# Edits to a helical minibinder against a DUF2383 domain

The starting design was a 77-residue minibinder that laid its second and third helices against a largely helical target, a DUF2383 domain-containing protein from Candidatus Avoscillospira.

Target sequence: MQEDTLNLLADCSAGIKMALSTIDGILPGVQDHTLRQKLKDSVSTHHRIQDETLSMLQALGGSDKEPSAMAKSMSWLKTNTKMALGDDTTAAYLVADGCDMGVKSLCRSRNRYPAAQKEAKSIAEQLIDCEEKLSASMRPFL

Starting design: MTREEAVAEARRLIERFERAPPSPLQGLGFILAHAMRRFIRNLARNPDDEESLRLLAELAPLSHEALEEMDRRERER

This is the structural model for those sequences.
Amino acid sequence: MQEDTLNLLADCSAGIKMALSTIDGILPGVQDHTLRQKLKDSVSTHHRIQDETLSMLQALGGSDKEPSAMAKSMSWLKTNTKMALGDDTTAAYLVADGCDMGVKSLCRSRNRYPAAQKEAKSIAEQLIDCEEKLSASMRPFL
Amino acid sequence: MTREEAVAEARRLIERFERAPPSPLQGLGFILAHAMRRFIRNLARNPDDEESLRLLAELAPLSHEALEEMDRRERER
């Protein structure tokens, strides 16, 4: 039970960090005001879920660290945003793709850790919902 | 490294990202693969595009690190 709980929470934390880092990396290049606001709204939701995830990890003696590869890549992206991405349609497309694969990854994690505590499963469900809503909100900008 | 070598390496890295199983780092793979495809397209249109070549070369080590991290996390599950 506790091992599954820690593993599920670690996967949730990694998914939240990926989403937040992605939005942070692309947001400076987003031109459309509505697209920008939808991304910011999702950041707020991700932060709320992140707080709950970190609180539970801390209570169980777990930890979470951003992977070195993600940090280096997002630093590069912030420097090279215009050359790497180009336009709002590309930004929306990448966010939607990332969200769709994030949902698949969380579902896989949930299936792998069936003995996780109900509170950790609730966090995973909230995150899946958040990613699905973010992906859907990108579709008008494709 | 020649333009052709950089493009060939980037294409192999893109394929590895596309074949990777779902993971929390999948979004990183999508971004890196997209950027590499964009620079490959730029170089096809203008072989003298030194900025795209430089940026493509910068992405290779980042992509290798990302794929290694994804592989490591998959092994640990």
């Amino acid at each position: 039970m506790q091992e599954d709980t820690l593993n599920l929470l670690a996967d949730c934390s990694a998914g939240i960090k990926m989403a937040l880092s992605t939005i942070d990396g692309i947001l400076p290049g987003v031109q459309d005001h509505t697209l920008r606001q939808k991304l910011k709204d999702s950041v707020s939701t991700h932060h709320r879920i992140q707080d709950e995830t970190l609180s539970m990890l801390q209570a169980l003696g777990g930890s979470d660290k951003e992977p070195s590869a993600m940090a280096k890549s997002m630093s590069w992206l912030k420097t090279n945003t215009k050359m790497a991405l180009g336009d709002d349609t590309t930004a929306a497309y990448l966010v939607a793709d990332g969200c769709d694969m994030g949902v698949k990854s969380l579902c896989r994690s949930r299936n792998r850790y069936p003995a996780a505590q109900k509170e950790a499963k609730s966090i995973a469900e909230q995150l899946i919902d958040c990613e699905e809503k973010l992906s859907a909100s990108m579709r008008p900008f494709l | 490294m020649t333009r052709e070598e950089a493009v060939a390496e980037a294409r192999r890295l893109i394929e590895r990202f596309e074949r990777a199983p779902p993971s929390p780092l999948q979004g990183l793979g999508f971004i890196l693969a997209h950027a590499m495809r964009r620079f490959i397209r730029n170089l096809a249109r203008n072989p003298d595009d030194e900025e795209s070549l430089r940026l493509l070369a910068e992405l290779a080590p980042l992509s290798h690190e990302a794929l290694e991290e994804m592989d490591r996390r998959e092994r640990e599950r």

The binder's second helix set L28, F30, I31 and H34 against a mostly nonpolar surface that included target M18, M70, L77, L94 and M101. Binder F39, L55, L59 and L62 gathered around target W76. Charged pairs completed the interface, joining binder E65, E74 and R77 to target K72, R108 and D11, respectively.

All structures and effects described here came from computational prediction, not from experiment. Each variant was built on the best design so far, called the reference, and compared with it. Edits always refer to binder residues.

1. S23Q left predicted affinity about where it was. In the loop before the binder's second helix, serine had only grazed target S105, and the longer glutamine did no more. The starting design remained the reference.

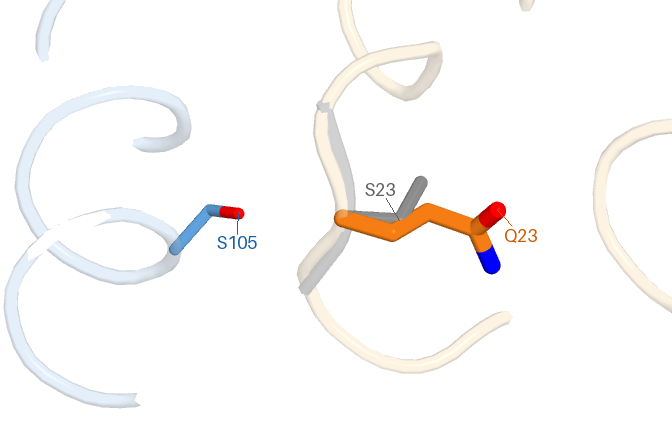
Binder edit S23Q beside target S105, with the old side chain in gray, the new one in orange and target residues in blue. Each close-up shows one of several predicted models, with close polar atoms joined by dashes; the discussion ignores those that don't recur across predictions.

2. F30R was predicted to boost binding. The phenylalanine, on the second helix, had rested against target D97, G98 and M101. Arginine kept touching D97 and M101 and added a salt bridge to D97. Its long aliphatic stem and charged tip probably suited a site where a methionine adjoins an acid, even though binder P22 lost contacts nearby. This variant became the reference.

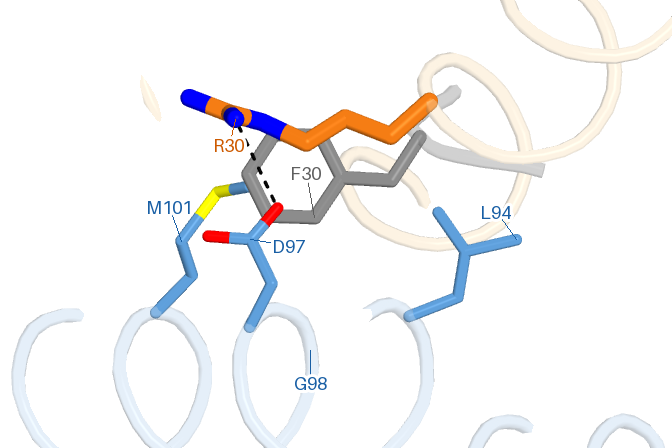
Binder edit F30R with target L94, D97, G98 and M101.

3. With Q26E/I31R/R38W/E58F, predicted affinity fell sharply. The binder shifted on the target, and none of the new residues at 26, 31 and 38 held a consistent contact. Binder I31 had lain against target T22, L77 and L94, while binder R38 had hydrogen-bonded to the backbone of target M83. At binder position 58, a hydrogen bond to target W76 gave way to contacts with target M74 and K78. Putting a charge into the largely nonpolar site of I31 was a plausible cause, but no edit was tested alone. The reference was kept.

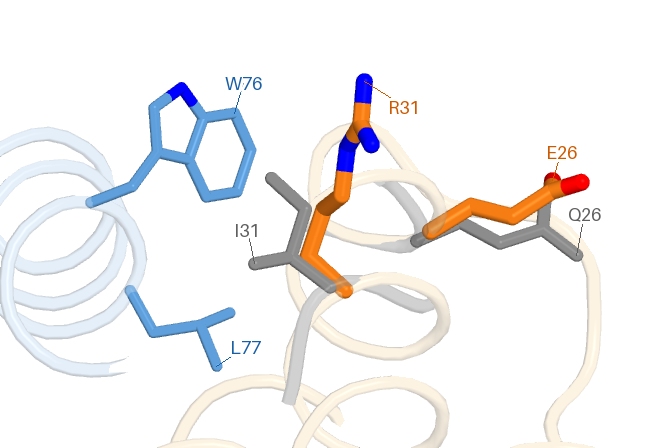
Binder edits I31R and Q26E with target W76 and L77, the old binder laid onto the new pose.

4. Q26S/R73W came out ahead in the prediction. Serine preserved the glutamine's contact with target M101. On the binder's third helix, R73 had merely brushed target A14, whereas tryptophan lay against both A14 and D11 of the target and hydrogen-bonded to D11. An indole can cover a small nonpolar residue while donating a hydrogen bond, which may explain the gain. However, binder P22 also recovered its lost contacts, and the two edits were not separated. Both entered the reference.

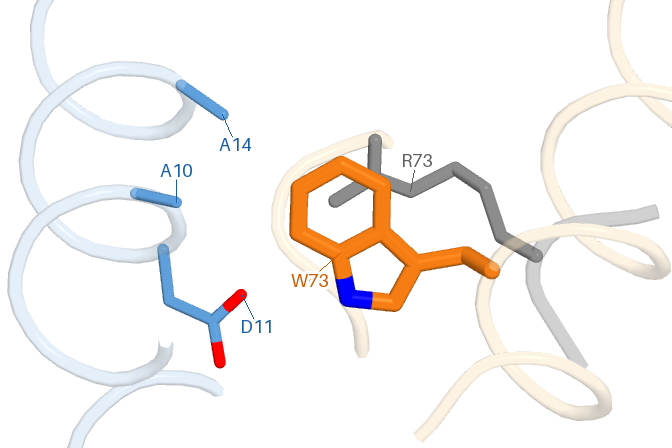
Binder edit R73W with target A10, D11 and A14.

5. P21G/L59F scored far below the reference. Glycine, like the proline it replaced in the binder's loop, made only glancing contact with the target. Phenylalanine on the third helix still met target W76, although neighbouring binder L62 lost touch with target S73. These small changes did not account for so large a drop. A looser loop or crowding beside W76 might have contributed. Neither edit was retained.

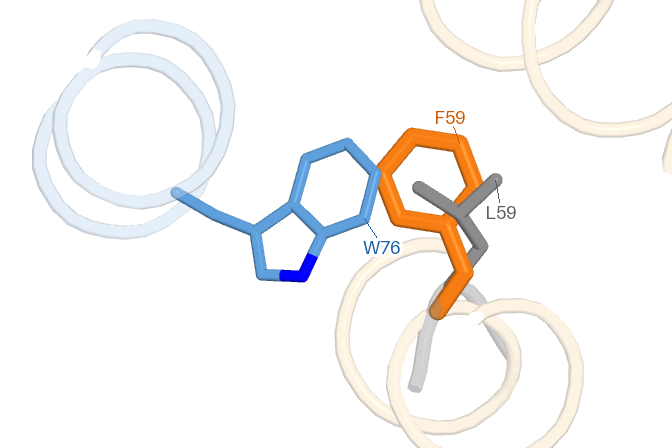
Binder edit L59F beside target W76.

6. L28W/H34I/A35E/R77D was predicted to diminish binding greatly. Tryptophan at binder position 28 reached further than leucine, to target K17, S21 and M74, and hydrogen-bonded to the backbone of target M18. Isoleucine largely gave up the histidine's hold on target T90 and L94, and the new glutamate lay against nonpolar target L77. Aspartate at the binder's C-terminus traded a salt bridge to target D11 for one to target R112. Binder R38 and F39 also lost their links to target M83, suggesting that the second helix had been unsettled. The reference stood.

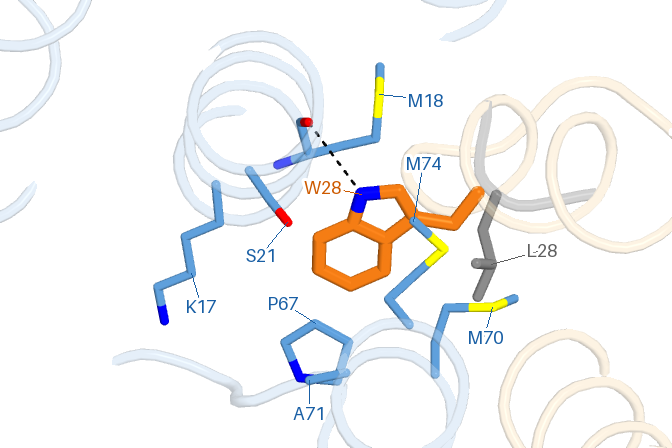
Binder edit L28W with target K17, M18, S21, P67, M70, A71 and M74.

7. Predicted affinity fell with L28Y/L62Y. Tyrosine at binder position 28 hydrogen-bonded to the backbone of target K17 and M18 and reached target M74, but gave up the leucine's contacts with target A69 and S73. Tyrosine at binder position 62 met the same target residues as before, K72, S73 and W76. One or both rings may have been too bulky to sit comfortably, and the edits were dropped.

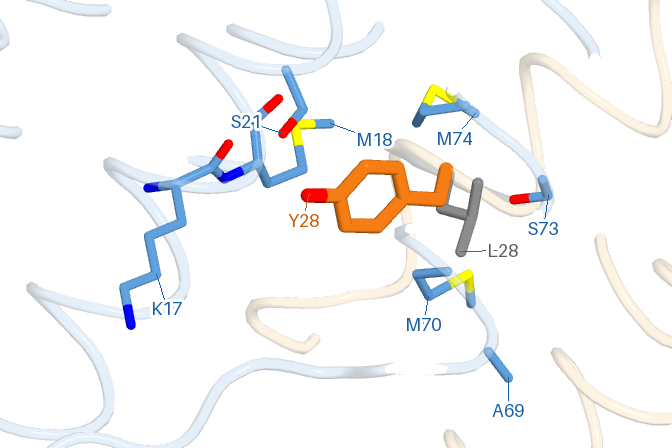
Binder edit L28Y with target K17, M18, S21, A69, M70, S73 and M74.

8. E51T scored level with the reference. The glutamate, early in the binder's third helix, had leaned on target M83, which the shorter threonine scarcely reached. That contact apparently contributed little. The reference did not change.

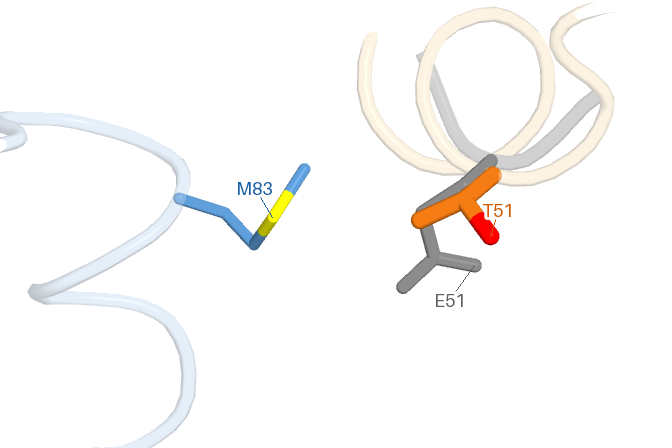
Binder edit E51T beside target M83.

9. H34Y made no appreciable difference to predicted binding. Tyrosine kept the histidine's contacts with target T90 and L94, added one with target L85 and hydrogen-bonded to T90. The site evidently accepted either polar ring, but the extra contacts brought no clear benefit, so the reference kept its histidine.

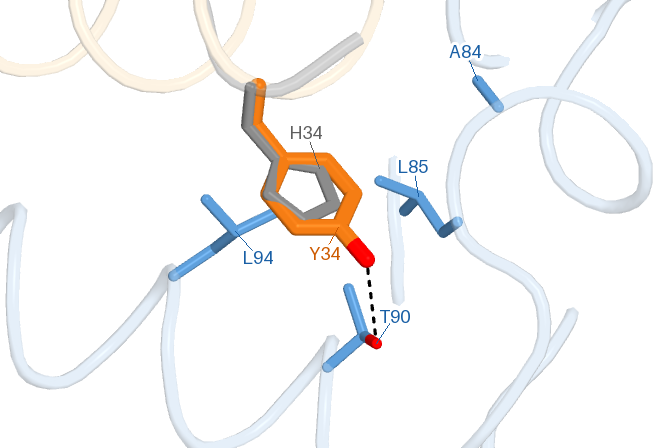
Binder edit H34Y with target A84, L85, T90 and L94.

10. For L28E, predicted affinity was essentially unchanged. Glutamate still lay against target M18 and M70, and exchanged target A69 and S73 for M74. A charge among methionines might have been expected to cost something. Perhaps its methylene groups supplied enough nonpolar contact while the carboxylate stayed within reach of water. The edit was not carried forward.

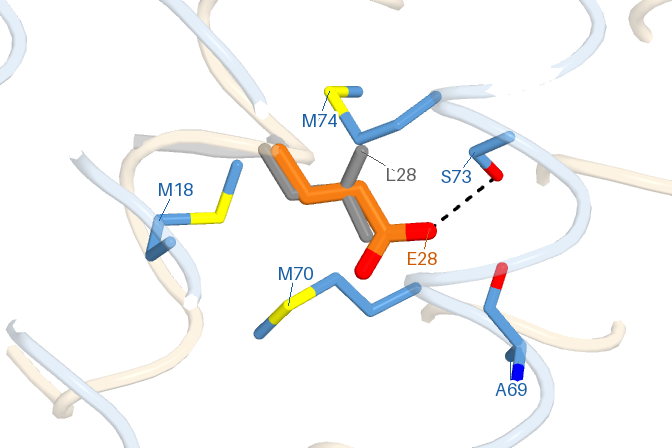
Binder edit L28E with target M18, A69, M70, S73 and M74.

11. L28R/E65D/E69H/R77T came out far behind in the prediction. Arginine at binder position 28 hydrogen-bonded to target S21, T22 and S73 and to the M70 backbone, but left target M18. Binder D65 preserved the salt bridge to target K72. Histidine lost the hydrogen bonds that binder E69 had made to target S68 and A69, and threonine lost the salt bridge from binder R77 to target D11. These polar losses may have outweighed the new bonds, though the cost could not be assigned to a single edit. The reference stayed as it was.

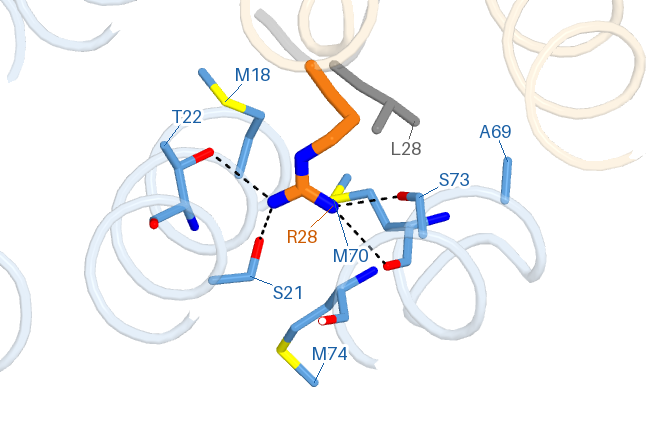
Binder edit L28R with target M18, S21, T22, A69, M70, S73 and M74.

12. S23L/R77F was predicted to diminish binding. The backbone hydrogen bond that binder residue 23 by now made to target S105 disappeared with leucine. The terminal phenylalanine touched target N7 and Y113 and made a backbone hydrogen bond with target R112, but could not pair with target D11. Nonpolar contact seemed a poor exchange for these polar links, and both edits were discarded.

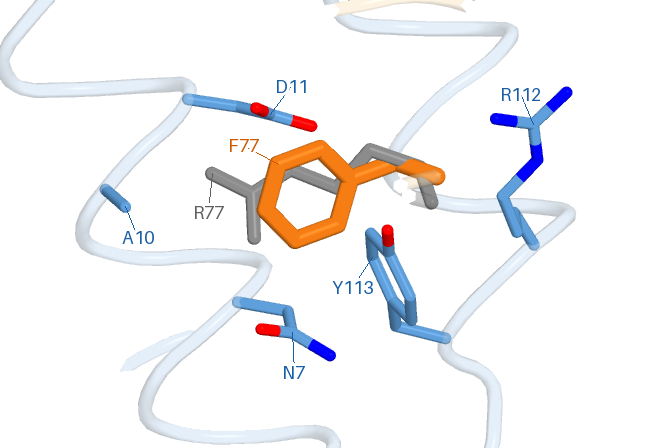
Binder edit R77F with target N7, A10, D11, R112 and Y113.

13. Predicted affinity rose with S23Q/H34Y/R38K/E69D. Binder Q23 kept the backbone hydrogen bond to target S105, while binder Y34 hydrogen-bonded to target T90 and extended to Y93. Lysine, like arginine, bonded to the backbone of target M83. Aspartate lost one of the glutamate's hydrogen bonds to target S68 but still held the backbone of S68 and A69. S23Q and H34Y had each been neutral alone, so the gain may have come from the shorter side chains at binder positions 38 and 69, or from the combination. All four edits passed into the reference.

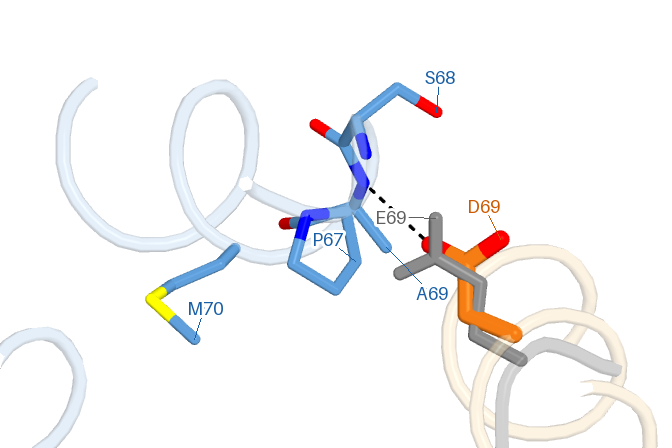
Binder edit E69D with target P67, S68, A69 and M70.

14. E51T/L59V came out about even in the prediction. Threonine again all but withdrew from target M83, and valine maintained the leucine's contact with target W76. A smaller aliphatic side chain therefore appeared sufficient at binder position 59. The reference was unchanged.

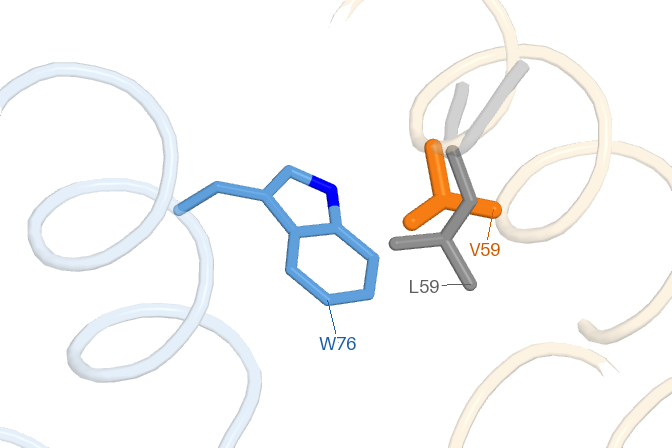
Binder edit L59V beside target W76.

15. L28F/E58N scored below the reference. Phenylalanine touched target M18 and S73 but lost the leucine's contacts with target A69 and M70. Asparagine, shorter and uncharged, gave up the hydrogen bond that binder E58 had made to target W76. Either loss could have been responsible, and neither edit was kept.

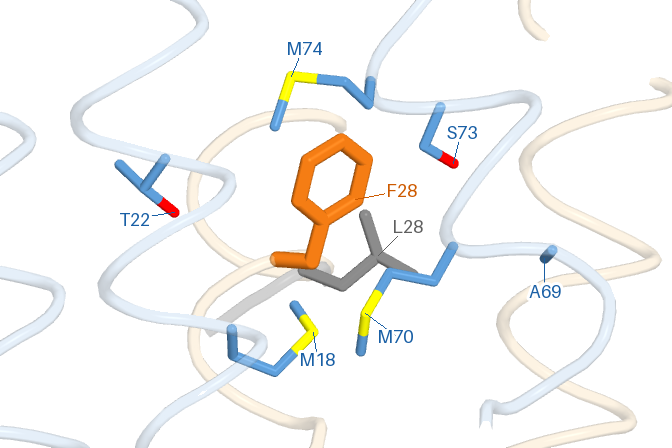
Binder edit L28F with target M18, T22, A69, M70, S73 and M74.

16. With P24Q/S26Y/K38F/E74Y, predicted affinity dropped steeply. Binder P24 had nestled against target D11 and A14, where glutamine found no lasting contact, and binder Y26 hardly reached target M101. Phenylalanine stayed beside target M83 and A84 but could not supply the lysine's hydrogen bond. Replacing binder E74 removed salt bridges to target R108 and R112, and binder residues 21 to 23 lost contacts too. Several anchors had gone at once, which probably explained the size of the fall. The reference was retained.

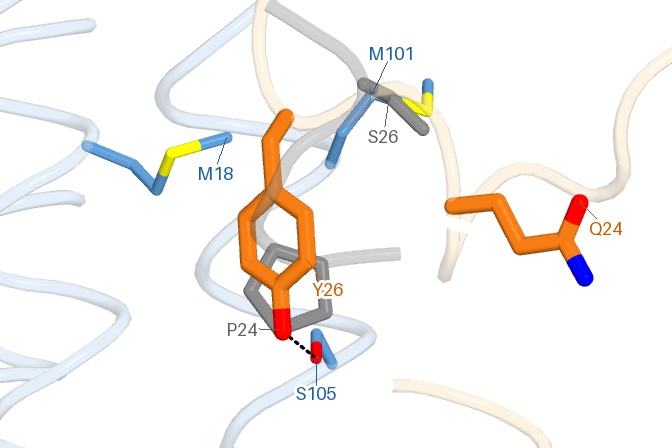
Binder edits P24Q and S26Y with target M18, M101 and S105, the old binder laid onto the new pose.

The best design overall was variant 13, which carried S23Q/Q26S/F30R/H34Y/R38K/E69D/R73W. It came out far ahead of the starting design in the prediction, and its interface was modelled with confidence.

Final design: MTREEAVAEARRLIERFERAPPQPLSGLGRILAYAMRKFIRNLARNPDDEESLRLLAELAPLSHEALEDMDRWERER

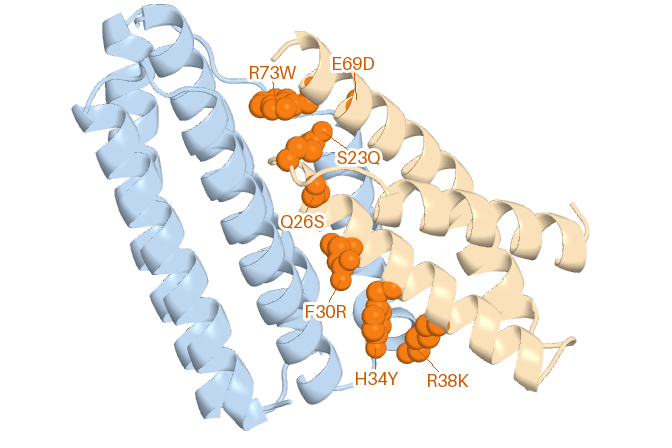
The final complex, with the target in pale blue, the binder in pale orange and the side chains that differ from the start as orange spheres.

Against this target, the predictions favored nonpolar contact combined with well-matched polar groups. The clearest preference, and the only gain traced to one edit, was for arginine at binder position 30, pairing with target D97 beside M101. Tryptophan at binder position 73, over target A14 and bonded to D11, was favored together with serine at 26. The better designs kept binder I31 against target T22 and a hydrophobic cluster of binder F39, L55, L59 and L62 around target W76, with valine tolerated at 59. Histidine or tyrosine served at binder position 34, near target T90 and L94.

Among polar contacts, the predictions favored arginine or lysine at binder position 38 for the backbone of target M83, and arginine at 77 for target D11. They also favored acids at binder positions 58, 65, 69 and 74, facing target W76, K72, the S68–A69 backbone and the R108/R112 pair, respectively. Binder position 51 was permissive, and 28 accepted leucine or glutamate. Every variant that put an aromatic residue or arginine at 28, replaced binder P21 or P24, or removed the charge at 38, 58, 69, 74 or 77 scored below its reference. Those changes appeared best avoided, although each was seen only alongside other edits.